User: The target is the PRD domain of the GlcA/glcB genes antiterminator from Staphylococcus carnosus: EVRLTNEIINKSILIMEHDLKYKIDTNSIQYQRFIRHIQFLIRRLQKGEIIQVNDEFGNMLKAHYPLCYNIAVKIIKMMQQHLDVEVYEAELIYLTLHINHFTQQNEKN

The starting antibody Fv, numbered sequentially along its heavy (HC) and light (LC) chains, is: VH: QVQLVQSGAEVKKPGASVKVSCKGSGYTFTDLYIHWVRQAPGQRLEWIGEINPKDGTTKYNQKFKGRVTLTVDISASTAYMELSSLRSEDTAVYYCARNFLVIHLAIWGQGTLVTVSS VL: DVVMTQSPLSLPVTPGEPASISCRSSQSFGDYPGEYKFNWYLQKPGQSPQLLIYGIDMQYSGVPDRFSGSGSGTDFTLKISRVEAEDVGVYYCMQSLQTPITFGQGTKVEIK

All structures and binding outcomes here are predicted, not measured.

HC Leu101 rests against target Phe57, Met60 and Leu61. Does HC Leu101Phe give better predicted affinity than the starting design, our reference?

Reply: No, predicted affinity is poorer. No reliable binding arrangement emerges, so contacts cannot explain why.

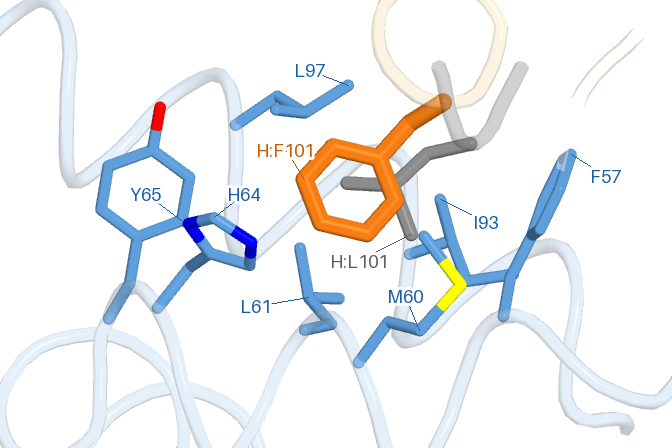
HC Leu101Phe near target Phe57, Met60 and Leu61, with the old side chain gray, the new one orange and target residues blue. The close-ups each come from a single predicted structure, whose polar contacts are dashed; a bond that most other predictions lack is treated as absent in the text.

User: HC Phe100 contacts target Met60, His64 and Tyr65. Could HC Phe100Ser boost predicted binding?

Reply: No, it is predicted to reduce binding sharply. The complex is uncertain, but serine is probably too small and polar to replace the ring's packing.

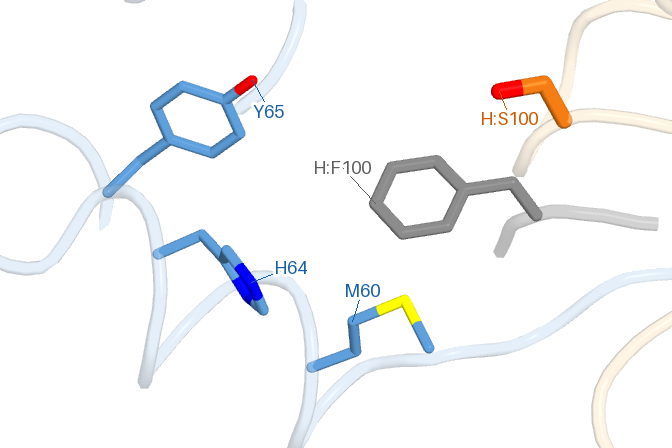
HC Phe100Ser near target Met60, His64 and Tyr65.

User: HC Leu32 touches target Phe57 and Met60, LC Asp57 forms a salt bridge with target Arg33, and LC Met58 lies against target His98 and His101. Does a variant with HC Leu32Tyr, LC Asp57Tyr and LC Met58Asn lose predicted affinity?

Reply: No, predicted affinity is roughly preserved, and the reference stays. HC Tyr32 keeps both partners, LC Tyr57 trades the salt bridge for packing against target Arg33 and His101, and LC Asn58 hydrogen-bonds to target His101 but leaves His98. Gains and losses may cancel.

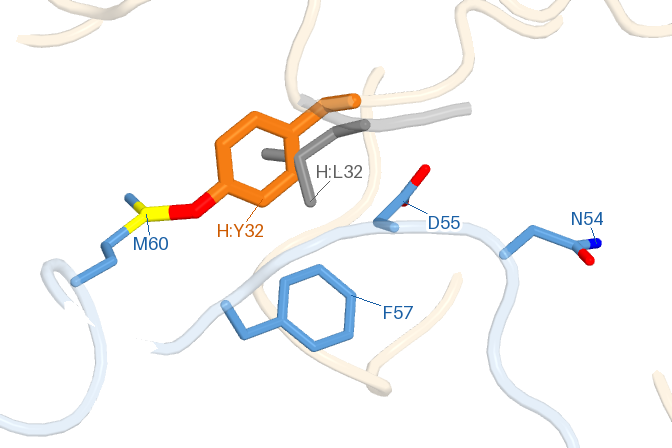
HC Leu32Tyr near target Phe57 and Met60.

User: LC Tyr32 nestles among target His37, Arg44, Ile51, Glu91 and Tyr94, while LC Glu35 pairs with target Arg33 and Arg36. How do LC Tyr32Gln and Glu35Asp, plus HC Leu32Met beside target Phe57 and Met60, stack up against the reference?

Reply: Behind it in predicted binding. LC Gln32 hydrogen-bonds to target His37 and Arg44 but loses Ile51, Glu91 and Tyr94. LC Asp35 only grazes target Arg36, and HC Met32 keeps only target Met60. The missing ring and shorter acid are plausible causes.

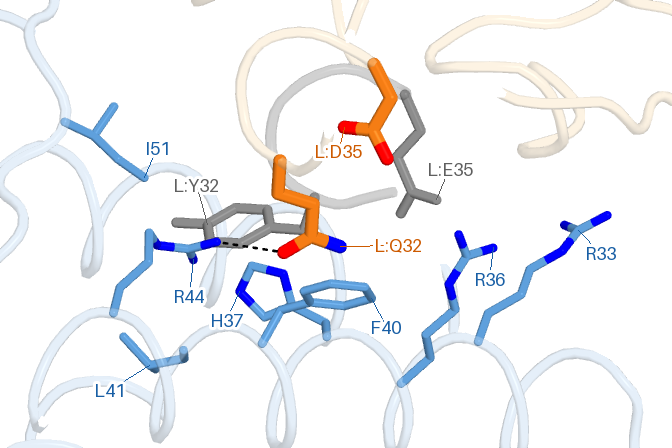
LC Tyr32Gln and Glu35Asp near target Arg33, Arg36, His37 and Arg44.

User: HC Leu101 meets target Phe57, Met60 and Leu61, and LC Asp57 pairs with target Arg33. How does combining HC Leu101Phe with LC Asp57Tyr affect the computed favourability of binding?

Reply: Computed favourability rises greatly, making this the new reference. HC Phe101 keeps those hydrophobic partners, LC Tyr57 lies against target Arg33 and His101, and LC Tyr32 gains hydrogen bonds to target His37 and Arg44. The phenylalanine hurt alone and the tyrosine appeared in a neutral variant, so the two may cooperate.

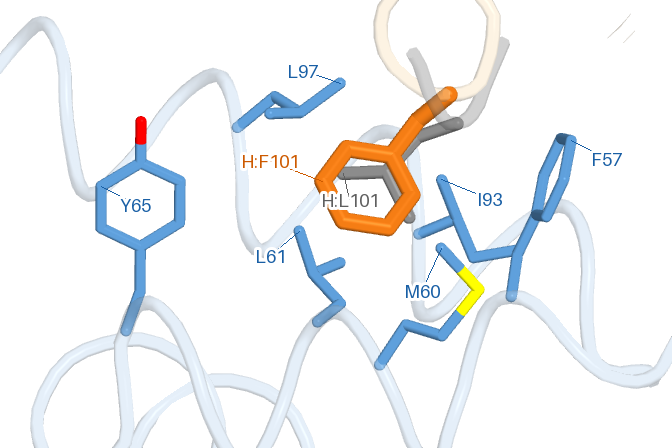
HC Leu101Phe near target Phe57, Met60 and Leu61.

User: HC Leu32 touches target Phe57 and Met60, whereas HC Asn52 and His104 have no stable target contacts. Do HC Leu32Phe, Asn52Ser and His104Lys give better predicted affinity?

Reply: No, predicted affinity is far poorer. HC Phe32 keeps both partners and the other two remain unengaged, but HC Lys54 loses its salt bridge to target Glu56 and HC Phe100 leaves target His64. The loops may shift.

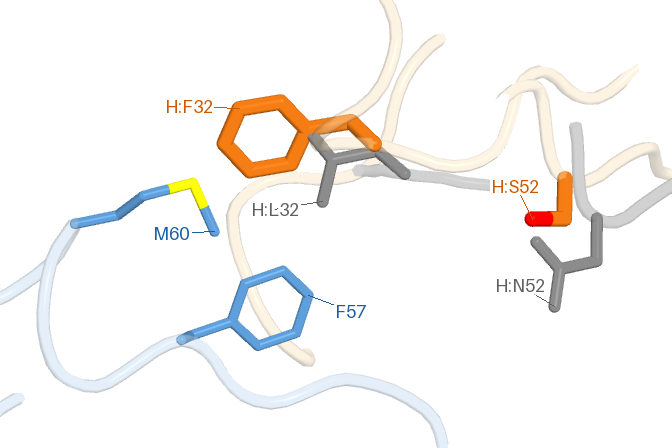
HC Leu32Phe and Asn52Ser, with target Phe57 and Met60.

User: LC Gly34 makes no lasting target contact. Could LC Gly34Ser boost predicted binding?

Reply: No, binding is expected to stay about level, so the reference stands. Serine finds no partner either, and contact changes elsewhere seem to balance.

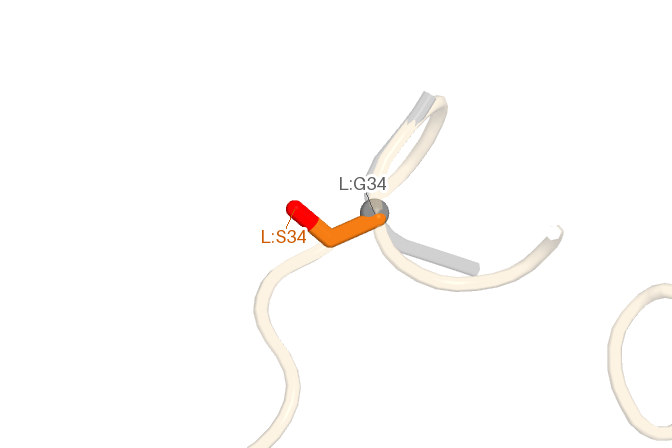
LC Gly34Ser, with no target residue close enough to draw.

User: HC Val102 contacts target Phe57, Ile93 and Tyr94, LC Asp31 target Phe40, and LC Met58 target His98 and His101. Does a variant with HC Val102Phe, LC Asp31Met and LC Met58Phe lose predicted affinity?

Reply: Yes, much predicted affinity is lost, and the antibody cannot be placed reliably. The new rings may crowd the interface, though no substitution can be singled out.

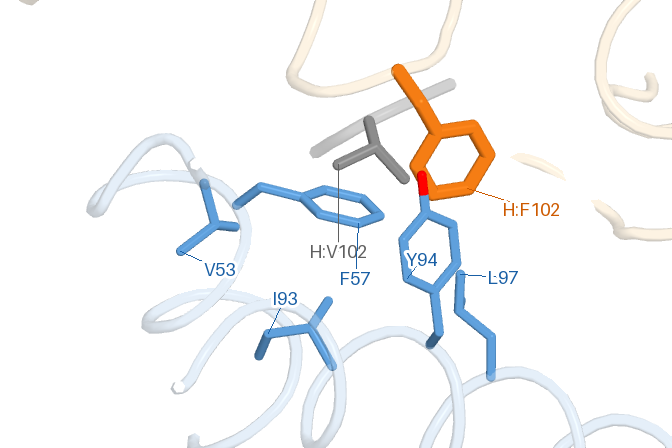
HC Val102Phe near target Phe57, Ile93 and Tyr94.

User: HC Leu32 touches target Phe57 and Met60, while HC Tyr33 and Asn99 lack stable target partners. How does a variant with HC Leu32Phe, Tyr33Asn and Asn99Asp stack up?

Reply: Slightly ahead in predicted binding, and it becomes the reference. HC Phe32 keeps the same partners and the other two gain none, so contacts do not explain the small gain.

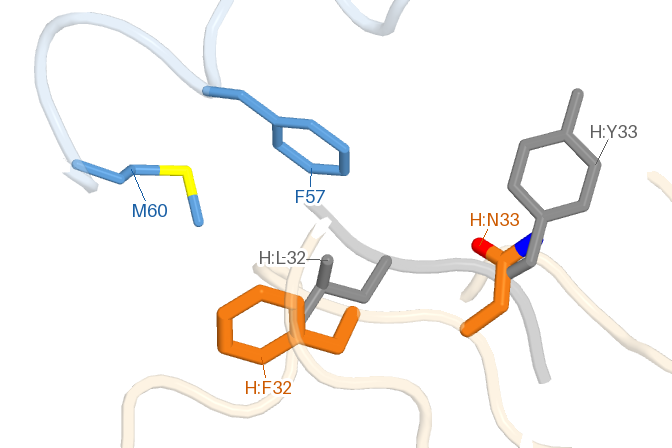
HC Leu32Phe and Tyr33Asn, with target Phe57 and Met60.

User: HC Phe101 now contacts target Phe57, Met60, Leu61 and His64, and LC Tyr36 touches target Tyr94. How do HC Phe101Leu and LC Tyr36Phe affect computed binding favourability?

Reply: It is predicted to fall. HC Leu101 loses target Leu61 and His64, while LC Phe36 adds target Leu97. Leucine may fill the patch less well, though the missing hydroxyl could also matter.

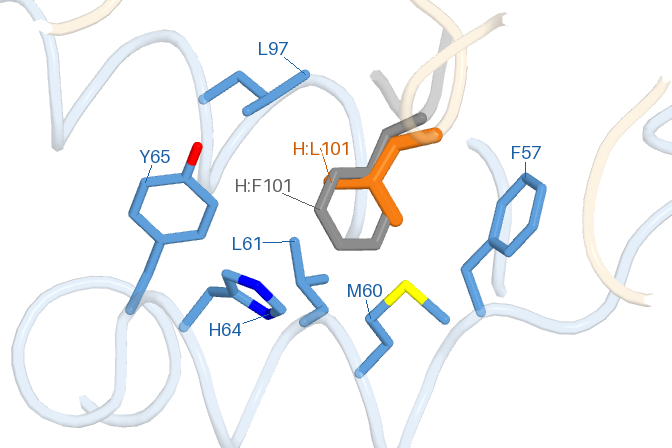
HC Phe101Leu near target Phe57, Met60, Leu61 and His64.

User: HC Phe101 covers that same patch, LC Lys37 has no consistent target contact, and LC Met58 meets target His98 and His101. Do HC Phe101Leu, LC Lys37Tyr and LC Met58Tyr give better predicted affinity?

Reply: No, predicted affinity is much poorer. Without a dependable complex, the cause remains unclear.

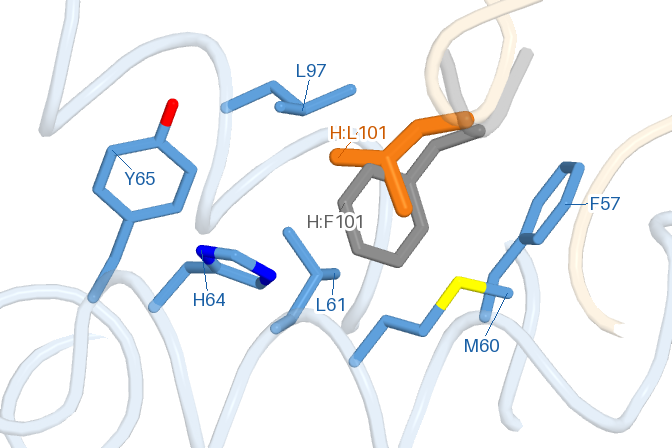
HC Phe101Leu near target Phe57, Met60, Leu61 and His64.

User: HC Asn33 lacks a stable target partner, and LC Met58 touches target His98 and His101. Could HC Asn33Ser with LC Met58Asn boost predicted binding?

Reply: No, modelled binding drops steeply. HC Ser33 stays unengaged, LC Asn58 hydrogen-bonds to target His101 but loses His98, and HC Phe100 and Phe101 both leave target His64. Lost packing may be responsible, but LC Met58Asn also appeared in a neutral variant, so context seems to matter.

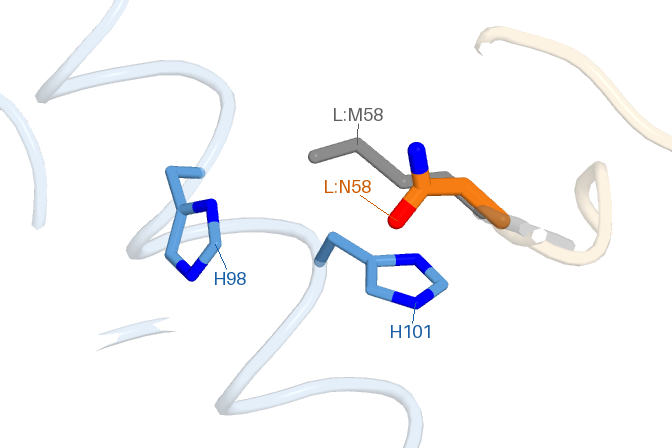
LC Met58Asn near target His98 and His101.

User: LC Tyr36 rests on target Tyr94, and LC Gln59 hydrogen-bonds to target Gln105. Does a variant with LC Tyr36Ile and Gln59Asn lose predicted affinity?

Reply: Yes, the predicted loss is large. LC Ile36 keeps target Tyr94, but LC Asn59 trades target Gln105 for a backbone hydrogen bond with His101. HC Phe32 and Phe100 also lose packing, suggesting that the shorter side chains reposition the antibody.

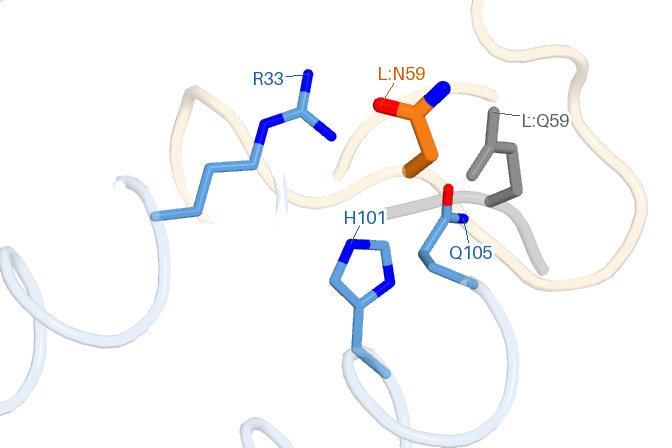
LC Gln59Asn near target Arg33, His101 and Gln105.

User: HC Phe32 and Phe101 share target Phe57 and Met60, and LC Tyr36 touches target Tyr94. How do HC Phe32Ser, HC Phe101Leu and LC Tyr36Phe stack up against the reference?

Reply: Behind it in predicted binding. HC Ser32 hardly reaches target Met60, HC Leu101 swaps target His64 for Tyr65, and LC Phe36 adds target Leu97. The latter two substitutions already fell behind together, so serine's own cost is unclear.

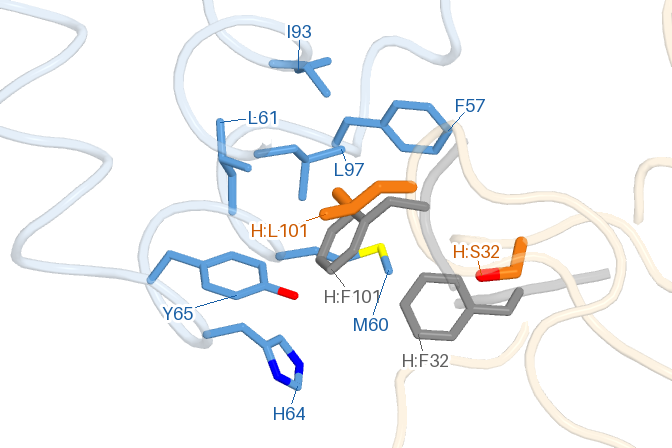
HC Phe101Leu and Phe32Ser near target Phe57, Met60 and Leu61.

User: HC Asp99 has no lasting target contact, while LC Met58 meets target His98 and His101. How do HC Asp99Asn and LC Met58Asn affect computed binding favourability?

Reply: It is predicted to fall sharply, with no trustworthy arrangement. Lost methionine packing or an altered HC loop could contribute.

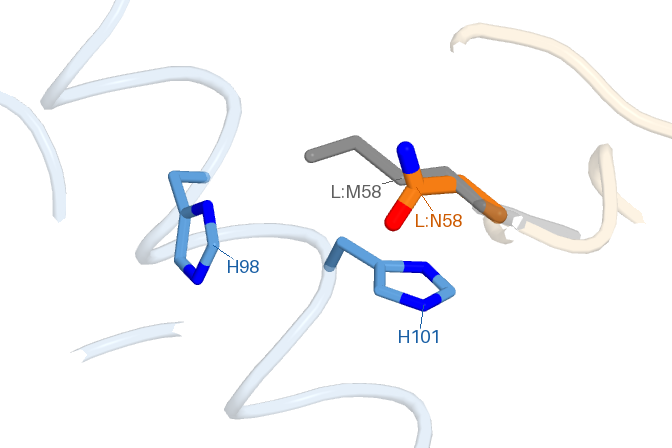
LC Met58Asn near target His98 and His101.

User: HC Val102 contacts target Phe57 and Tyr94, LC Tyr36 target Tyr94, and LC Met58 target His98 and His101. Do HC Val102Leu, LC Tyr36Leu and LC Met58Trp give better predicted affinity?

Reply: No, predicted affinity is far poorer, and the placement is uncertain. All three replacements are hydrophobic, which suggests that shape matters too.

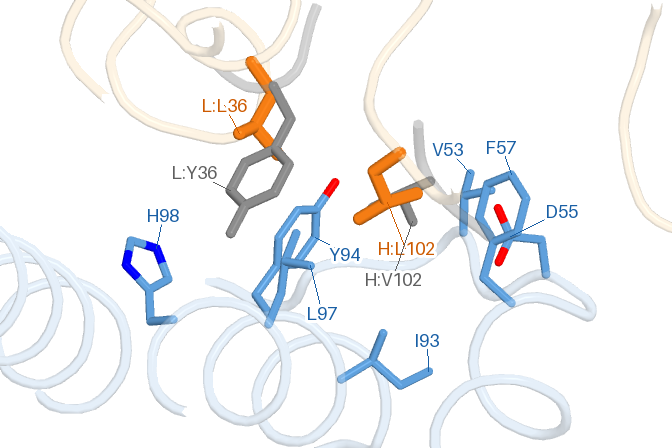
HC Val102Leu and LC Tyr36Leu near target Phe57, Tyr94 and Leu97.

User: LC Asp31 forms a salt bridge with target Arg36 and touches target Phe40. Could LC Asp31Tyr boost predicted binding?

Reply: Yes, it is predicted to boost binding and becomes the reference. LC Tyr31 lies against target Arg36 and Phe40, and LC Tyr32 regains target Ile51. A ring can pack against both arginine and phenylalanine, which probably outweighs the lost salt bridge.

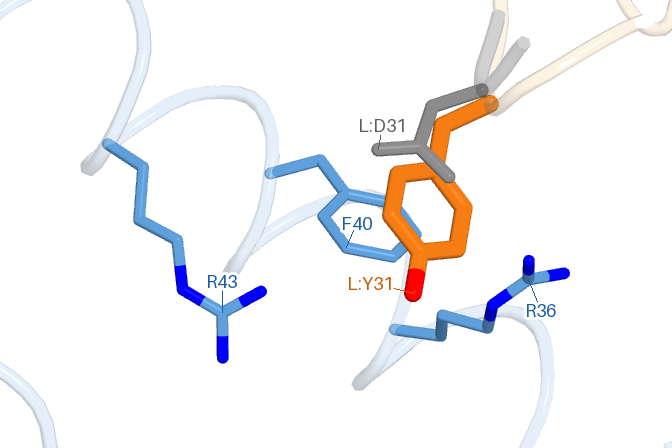
LC Asp31Tyr near target Arg36, Phe40 and Arg43.

User: Which design is best overall?

Reply: The current reference, which carries HC Leu32Phe, Tyr33Asn, Asn99Asp and Leu101Phe with LC Asp31Tyr and Asp57Tyr. Its interface is confidently modelled, and its predicted binding is far better than the starting design's: VH: QVQLVQSGAEVKKPGASVKVSCKGSGYTFTDFNIHWVRQAPGQRLEWIGEINPKDGTTKYNQKFKGRVTLTVDISASTAYMELSSLRSEDTAVYYCARDFFVIHLAIWGQGTLVTVSS VL: DVVMTQSPLSLPVTPGEPASISCRSSQSFGYYPGEYKFNWYLQKPGQSPQLLIYGIYMQYSGVPDRFSGSGSGTDFTLKISRVEAEDVGVYYCMQSLQTPITFGQGTKVEIK

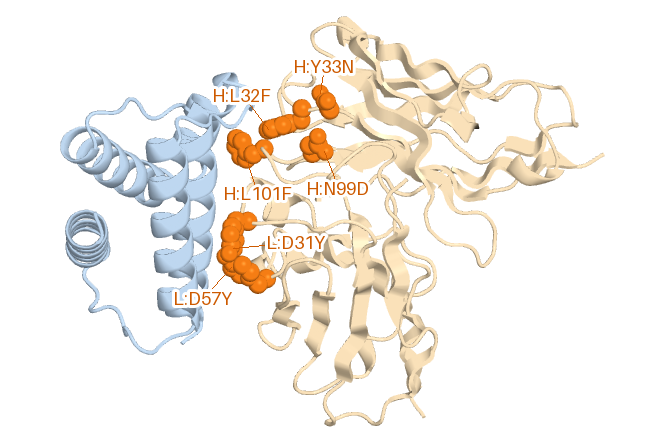
The whole final complex, with the target pale blue, the binder pale orange and side chains that differ from the start as orange spheres.

User: What does this target want from a binder?

Reply: The predictions favour aromatic packing. Phenylalanines at HC 32, 100 and 101 cover target Phe57, Met60, Leu61, His64 and Tyr65, beside a compact HC Val102, although the gain with HC Phe101 appears only alongside LC Tyr57. Tyrosines at LC 31 and 57 suit target Arg36 and Arg33, so an arginine need not be met with an acid.

The favoured design also keeps LC Tyr32 hydrogen-bonded to target His37, Arg44 and Glu91, LC Glu35 paired with target Arg36, LC Tyr36 on target Tyr94, flexible LC Met58 on target His98 and His101, and LC Gln59 reaching target Gln105.

The predictions argue against serine at HC 100. More tentatively, since these substitutions came in groups, they discourage enlarging HC Val102, putting a ring or asparagine at LC 58, replacing LC Tyr32 or Tyr36, and shortening LC Glu35 or Gln59.